The target is a Fic family toxin-antitoxin system protein from Propionibacteriaceae, possibly a single domain of it.

Target sequence: MFDGHEAFPTLAAKAARLAFGVAEAQTFEDGNKRLALESALLFLEISGAVLDMSQDHAAHLIWSVATKDVSLDQLIIEFSSCITISTV

Starting antibody Fv, with VH and VL each numbered sequentially: VH: QVQLVQSGAEVKKPGSSVKVSCKASGGTFRSGSIGWVRQAPGQGLEWVGSVFVTIGKPNYARKFQGRVTITADKSSNIAYMELTSLRFEDTAVYYCARPPRYRFGLRSRLEEEEKNVWGQGTTVTVSS VL: QSALTQPPSASGSPGQSVTISCTGTYNDPGGYGSVSWYQQHAGKVPKLMIFEDSKRPSGVPDRFSGSKSGNTASLTVSGLQAEDEADYYCSSLEPPDGLVVFGGGTKLTVL

Computed backbone of the complex, before any changes:
């Protein structure tokens, strides 16, 4: 999965785009925000990475996406600062 | 290991402003959020707001909307809370806090979480 | 915006268990409205005791436990000790904006 360099920006961008897309979807009730976070976490886990942030931070961030207070570019930046490659 | 060190106590007149600083030492806080919580004498904890440090996006409690500005300077590891149009009821201890950090998996944690860290508090007294 | 409701006080004797409630949390079919609990001794800064409803940070004794059912979270302190005398606050994110709220606090007295 991880190749040793530049993987963080690519993984962070993909996870953020997934979470953003789910959070912006209007096909679900109040569950879209949780689904957005869970989808991103699953993608990162499969890719050998983890999101290194508190639940409050993650929830606030996704809520801010849903209220349009955080843009996709901002979400990518925030995820990039909080991703750690899982080594063991 | 990380400590949050706040600026010293302030005595202010009604109608003025106060700016409290919060510096991370022994580490950084740029990869998360910094929250601000106040406690008036003999009262409970009250959330003022927070800032996503990396993107600089603040979140404010509705009660403080329009009177508070929360910022962070990633290069110096200092966050600020400024409260304007001070009133007597703004007399309180103001804390900055970094939420706990932990690694997510859907089913389990992979590594130990980082502890929630609070600054020592800054007493702001509003008196004439 | 709604507040989290805690009893203003609770008490117990050494060795007993005491449970403090926090009502008004979001009913959570998807994990929304996760609850944290903070301990504050007089004149000290708050300390996180429980996060994500039931998890303990490292260094917090396992006699502190948290649970959540419906819109009510509970902090249980078993094997009560004199040093557990403190104020306890719950906190959670609140709809519709996802902003942080604290409960009014519960003063725990050890008899």
């Amino acid at each position: 999965m991880f190749d040793g360099h530049e993987a963080f920006p690519t993984l962070a961008a993909k996870a953020a785009r997934l979470a953003f897309g789910v959070a912006e979807a209007q096909t679900f009730e109040d569950g879209n925000k949780r689904l957005a976070l869970e989808s991103a976490l699953l993608f990162l886990e499969i890719s050998g990475a983890v999101l290194d942030m508190s639940q409050d931070h993650a929830a606030h961030l996704i809520w801010s996406v849903a209220t349009k207070d955080v843009s996709l570019d901002q979400l990518i930046i925030e995820f990039s600062s909080c991703i750690t490659i899982s080594t063991v | 290991q990380v400590q949050l060190v706040q600026s010293g106590a302030e005595v202010k007149k009604p109608g003025s402003s106060v700016k409290v600083s919060c510096k991370a030492s022994g580490g950084t806080f740029r990869s998360g959020s910094i929250g601000w919580v106040r406690q008036a004498p003999g009262q409970g904890l009250e959330w003022v707001g927070s800032v996503f440090v990396t993107i600089g996006k603040p979140n404010y409690a509705r009660k403080f909307q329009g009177r508070v500005t929360i910022t962070a300077d990633k290069s110096s590891n200092i966050a600020y809370m400024e409260l304007t149009s001070l009133r007597f009821e703004d007399t309180a201890v103001y804390y900055c806090a970094r939420p706990p950090r932990y690694r997510f998996g859907l089913r389990s944690r992979l590594e130990e979480e980082e502890k929630n860290v609070w600054g020592q508090g800054t007493t702001v007294t509003v008196s004439s | 915006q709604s507040a989290l409701t805690q009893p203003p006080s609770a008490s117990g004797s050494p060795g007993q268990s005491v449970t403090i409630s926090c009502t008004g949390t979001y009913n959570d079919p998807g994990g929304y409205g996760s609850v944290s609990w903070y301990q504050q001794h007089a004149g000290k800064v708050p300390k996180l005791m429980i996060f994500e409803d039931s998890k303990r940070p490292s260094g917090v004794p396992d006699r502190f436990s948290g649970s959540k059912s419906g819109n009510t979270a509970s902090l249980t302190v078993s094997g009560l000790q004199a040093e557990d005398e403190a104020d306890y606050y719950c906190s959670s994110l609140e709809p519709p904006d996802g902003l942080v709220v604290f409960g009014g606090g519960t003063k725990l007295t050890v008899l």

Every structure and outcome here is a computer prediction, and none comes from a laboratory measurement.

## VH Ile55 and VL Gly31

If the starting design, the first parent, acquires VH Ile55 to Asn and VL Gly31 to Gln, which way does predicted binding move?

Downward. Both changes introduce polar amides, in CDR-H2 and CDR-L1 respectively. Neither parent nor variant is confidently placed on the target, so contacts cannot explain the decline. The parent stays.

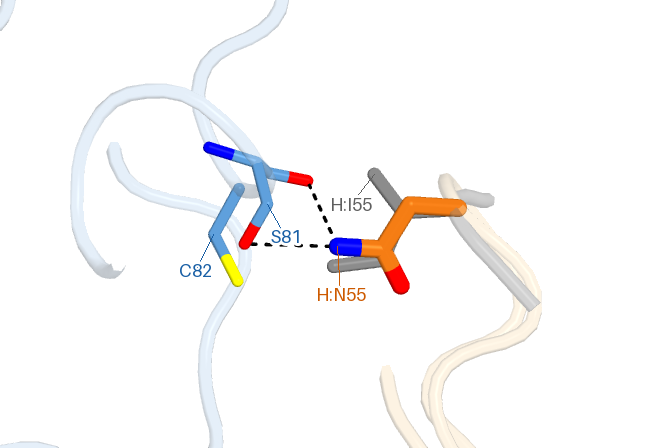
VH Ile55 to Asn near target Ser81 and Cys82, with the old binder laid onto the new pose (old side chain gray, new orange, target residues blue). The close-ups each come from a single predicted structure, whose polar contacts are dashed; the text counts only contacts that most of the models share.

## VH Arg101

Could VH Arg101 to Tyr cost the binder some of its grip?

No, the predicted grip stays about as before. An aromatic ring replaces a positive charge in CDR-H3, but the binding position remains uncertain with either. The change is dropped.

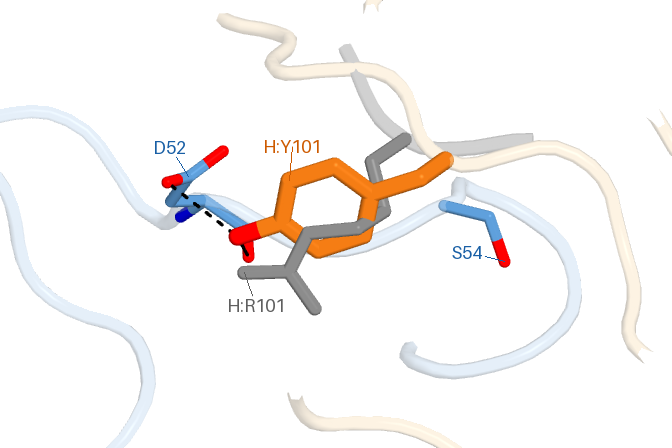
VH Arg101 to Tyr, with target Asp52 and Ser54.

## VL Pro96

Does VL Pro96 to Lys hurt binding?

No, predicted binding is essentially unchanged. Lysine adds charge and backbone freedom to CDR-L3, yet there is still no reliable picture of the complex. The parent keeps its proline.

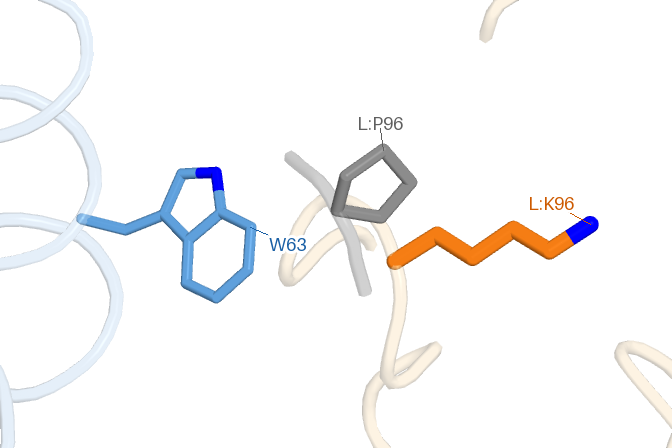
VL Pro96 to Lys, with target Trp63.

## VH Phe104

Does VH Phe104 to Leu leave binding increased, decreased or unchanged?

Increased, the prediction says, and the binder now settles into a defined position. The CDR-H3 leucine lies against target Leu41, Leu51 and Gln55, and forms a main-chain hydrogen bond with Leu51.

The phenylalanine's contacts are unknown, but a smaller, more flexible hydrophobic side chain plausibly fits this patch better and lets the two backbones meet. This variant becomes the parent.

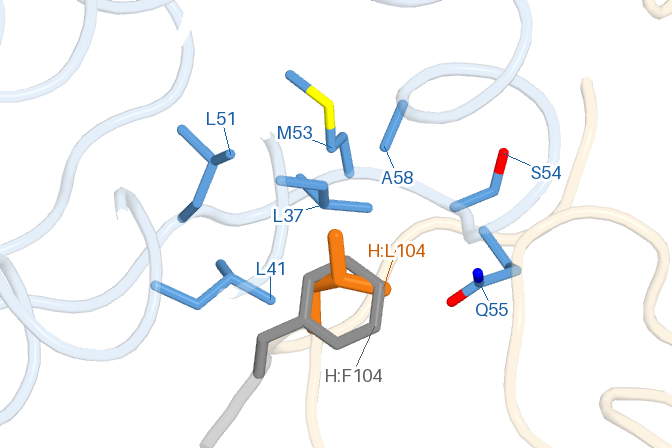
VH Phe104 to Leu, with target residues including Leu41, Leu51 and Gln55.

## VL Tyr32

How does binding shift, if at all, with VL Tyr32 to His?

It is not predicted to shift appreciably. The CDR-L1 tyrosine hydrogen-bonds to the backbone of target Lys33 and rests against that residue, Arg34, Leu37, Ala59 and Trp63. The smaller histidine keeps Trp63 and picks up Asp30.

VL Leu93 also leaves target His60, and VL Pro96 loses its backbone hydrogen bond to target Trp63. The contacts do not explain why these losses cost so little. Tyrosine stays.

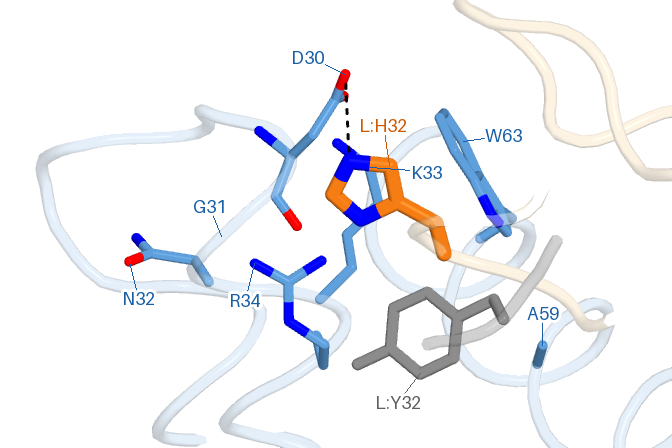
VL Tyr32 to His, with target residues including Asp30, Lys33 and Trp63.

## VH Thr54

Suppose the parent acquires VH Thr54 to Ser: where does binding go?

Probably nowhere; the prediction stays flat. In CDR-H2, threonine sits against target Ser81, whereas serine hydrogen-bonds to it. VL Tyr26 gains contact with target Trp63, but VH Ser31, VH Arg101 and VL Pro96 lose interactions with target Ser81, Asp52 and Trp63, respectively. Gains and losses may cancel, and the parent stands.

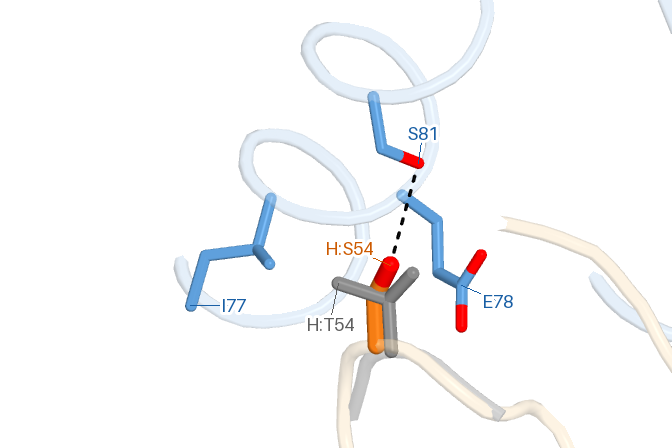
VH Thr54 to Ser, with target Ile77, Glu78 and Ser81.

## VL Gly98

Could VL Gly98 to Val weaken the binder's hold?

Yes, the predicted hold loosens. The parent's glycine hydrogen-bonds to target His60 through its backbone, while the variant has no dependable placement. Valine branches right beside the main chain and may disfavor the shape CDR-L3 needs here. The change is discarded.

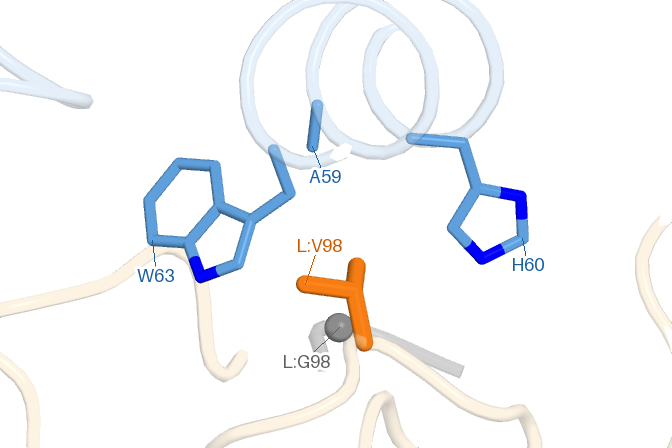
VL Gly98 to Val, with target Ala59, His60 and Trp63.

## VH Gly32, Arg103 and Leu104

Do VH Gly32 to Ala, VH Arg103 to Lys and VH Leu104 to Glu together hurt binding?

Yes, they hurt predicted binding, and the complex becomes uncertain. In the parent, VH Gly32 in CDR-H1 only grazes target His57 and Glu78, VH Arg103 lies on target Val50, and VH Leu104 occupies the patch around target Leu41 and Leu51.

Putting a carboxylate among those leucines is the likeliest problem, since burying charge is costly, but the changes are not tested separately. None is kept.

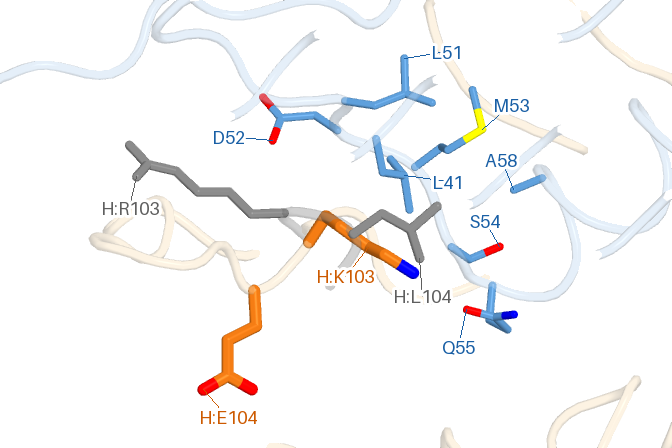
VH Leu104 to Glu and VH Arg103 to Lys, laid onto the parent's pose, with target residues including Leu41 and Leu51.

## VL Gly31

Is binding increased, decreased or unchanged by VL Gly31 to Val?

Essentially unchanged in the model. Glycine's backbone hydrogen bond to target Gln55 gives way to valine packing against Leu37 and Gln55. VH Leu106 and VH Arg107 gain contact with target Leu42 and Glu45, while VL Leu93 and VL Pro96 lose their links to target His60 and Trp63. The exchange appears even, so glycine stays.

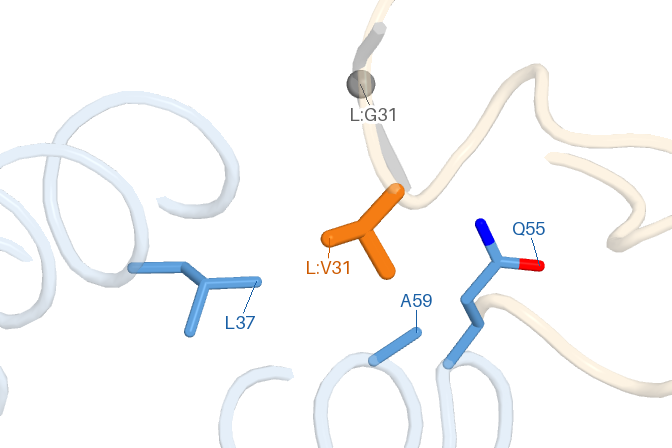
VL Gly31 to Val near target Leu37, Gln55 and Ala59, with the old binder laid onto the new pose.

## VL Gly98 again

What shift in binding, if any, comes with VL Gly98 to Lys?

No real shift is predicted. Lysine preserves the backbone hydrogen bond to target His60, runs along His60, Trp63 and Ser64, and forms a salt bridge with Asp69.

There is evidently room for a long side chain, which suggests that valine's difficulty is its branching. The added contacts bring no clear benefit, perhaps because ordering and desolvating a lysine offsets them. The parent remains.

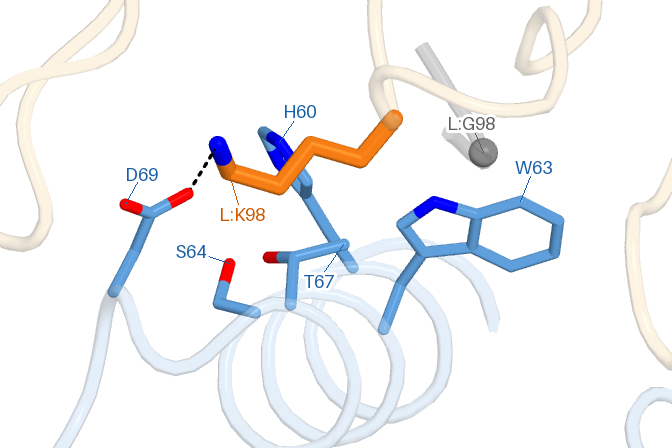
VL Gly98 to Lys, with target residues including His60, Trp63 and Asp69.

## VL Ser34 and Glu52

If the parent takes on VL Ser34 to Lys and VL Glu52 to Thr, which way does binding move?

Downward, by the prediction. The CDR-L1 serine brushes target Gln55 and Asp56, and the CDR-L2 glutamate rests on Gln55. The variant cannot be placed with confidence. Lysine may crowd this spot, or threonine may be too short to replace glutamate; the two effects cannot be separated. Both changes are dropped.

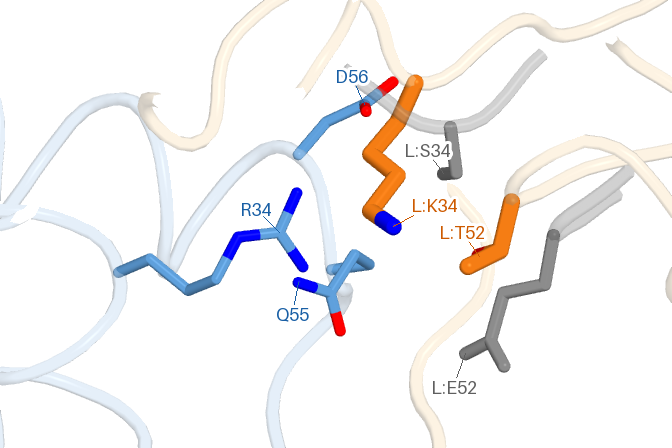
VL Ser34 to Lys and VL Glu52 to Thr, with target Arg34, Gln55 and Asp56.

## VH Ser33

Could VH Ser33 to Glu cost the binder some grip?

No, the predicted grip tightens. Serine in CDR-H1 hardly reaches target His57. Glutamate extends against both His57 and His60 and hydrogen-bonds to His60, a natural pairing of carboxylate and imidazole.

That apparently outweighs the loss of VL Tyr32's contacts with target Lys33 and VL Gly98's hydrogen bond to target His60. The variant becomes the parent.

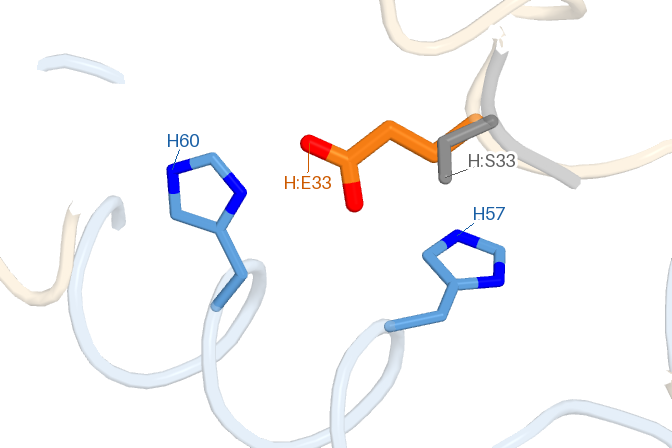
VH Ser33 to Glu, with target His57 and His60.

## VH Gly32 and VL Pro29

Does combining VH Gly32 to Ser with VL Pro29 to Asp hurt binding?

No, it is predicted to help. The serine, like the glycine, only skims target His57. The CDR-L1 proline has no consistent partner, and the aspartate just reaches target Arg34.

Charge attraction or altered loop shapes may contribute, but such light contacts do not settle the cause. Both changes carry forward.

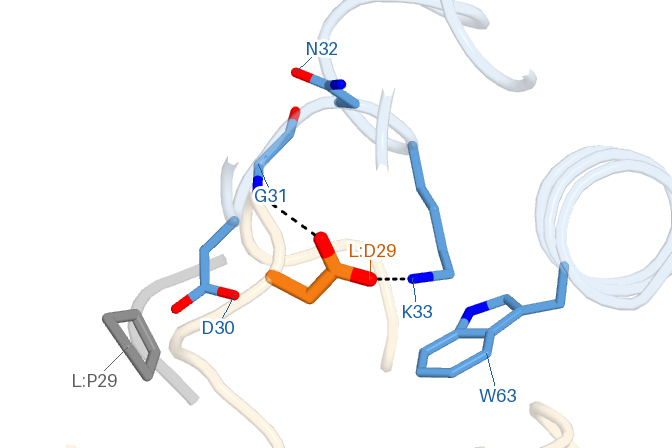
VL Pro29 to Asp near target residues including Asp30, Gly31 and Lys33, with the old binder laid onto the new pose.

## VH Thr54, Gly105 and Leu110

Is binding increased, decreased or unchanged by VH Thr54 to Ala, VH Gly105 to Thr and VH Leu110 to Arg together?

Increased, as modelled. Alanine keeps threonine's faint contact with target Ile77, Glu78 and Ser81. The two CDR-H3 positions previously had no steady partners; now the threonine grazes target Leu41 and Val50, and the arginine grazes Gln55.

Elsewhere, VH Phe52 settles against target Glu78 and VL Tyr32 regains its hydrogen bond to the target's Lys33 backbone. However, VH Ser31 loses a hydrogen bond to target Ser81, and VH Glu113 approaches the like-charged target Asp52. The benefit may be indirect and cannot be credited to one change. All three enter the parent.

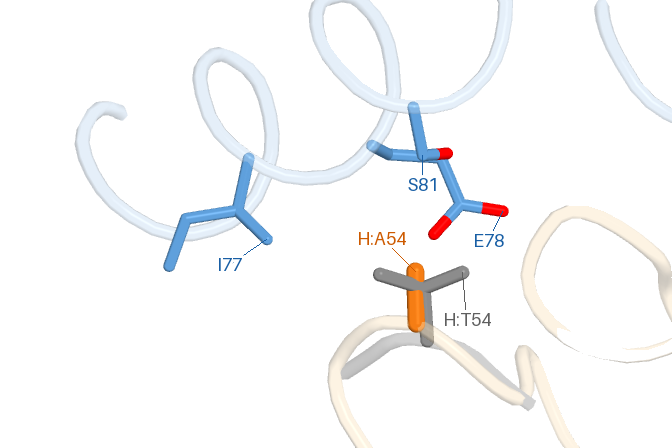
VH Thr54 to Ala, with target Ile77, Glu78 and Ser81.

## VH Tyr102 and VL Asp97

How does binding shift, if at all, with VH Tyr102 to Leu and VL Asp97 to Tyr?

It shifts sharply downward in the prediction. Leucine in CDR-H3 keeps the main-chain hydrogen bond with target Met53 and the contact with Ser54, but cannot reproduce tyrosine's hydrogen bond to the Gln55 backbone. In CDR-L3, aspartate's glancing contacts with target His60, Trp63 and Thr67 become tyrosine packing on Thr67.

VH Pro99 gains target Ser54, but VH Phe52, VH Leu104 and VL Tyr32 lose target Glu78, Gln55 and Ile62, respectively. The missing hydroxyl is a plausible cause, though the new CDR-L3 ring could also disturb the fit. The parent stays.

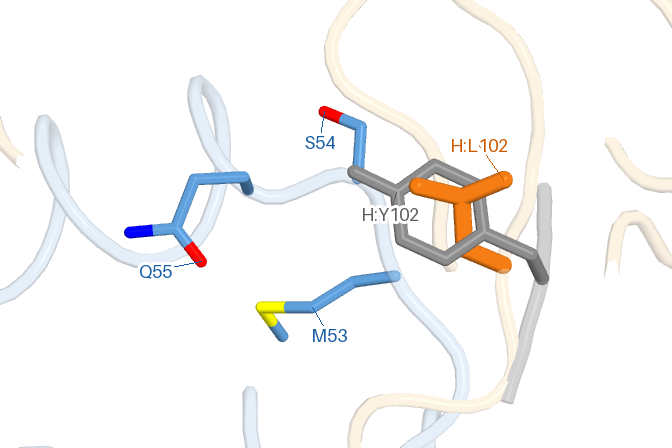
VH Tyr102 to Leu, with target Met53, Ser54 and Gln55.

## What the predictions favor

The best design carries VH Gly32 to Ser, Ser33 to Glu, Thr54 to Ala, Phe104 to Leu, Gly105 to Thr and Leu110 to Arg, plus VL Pro29 to Asp. It has a confidently modelled interface and is predicted to bind far better than the start.

Final sequence: VH: QVQLVQSGAEVKKPGSSVKVSCKASGGTFRSSEIGWVRQAPGQGLEWVGSVFVAIGKPNYARKFQGRVTITADKSSNIAYMELTSLRFEDTAVYYCARPPRYRLTLRSRREEEEKNVWGQGTTVTVSS VL: QSALTQPPSASGSPGQSVTISCTGTYNDDGGYGSVSWYQQHAGKVPKLMIFEDSKRPSGVPDRFSGSKSGNTASLTVSGLQAEDEADYYCSSLEPPDGLVVFGGGTKLTVL

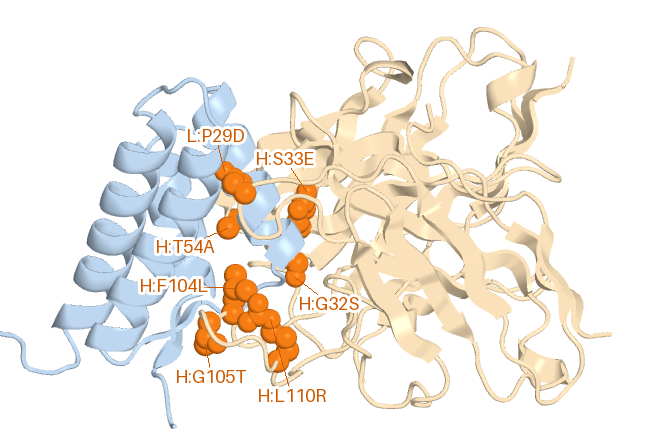
The whole final complex, with the target pale blue, the binder pale orange and side chains that differ from the start as orange spheres.

The predictions favor a CDR-H3 that pairs its backbone with target Leu51 and Met53. The clearest side-chain preferences, each shown by a single change, are leucine over phenylalanine at VH 104, beside target Leu41, and glutamate over serine at VH 33, reaching target His57 and His60.

The final model adds support from VH Tyr102, which bonds to the target's Gln55 backbone, and VH Arg101, which forms a salt bridge with target Asp52. Hydrophobic VH Leu106 covers target Leu41 and Leu42, while aromatic VH Phe52 meets target His57, His60, Leu61 and Glu78. VL Tyr32 lies across target Lys33, Arg34 and Trp63, although histidine is tolerated. VL Asp29 hydrogen-bonds to target Gly31 and Arg34, and the small, polar VL Ser34 to target Gln55.

The predictions argue against valine at VL 98. Less certainly, because those changes come in groups, they discourage a charge at VH 104, removing the VH Tyr102 hydroxyl, adding a ring at VL 97, and disturbing VL Ser34 and VL Glu52 around target Gln55. Extra contacts alone, like those of lysine at VL 98, need not improve predicted binding.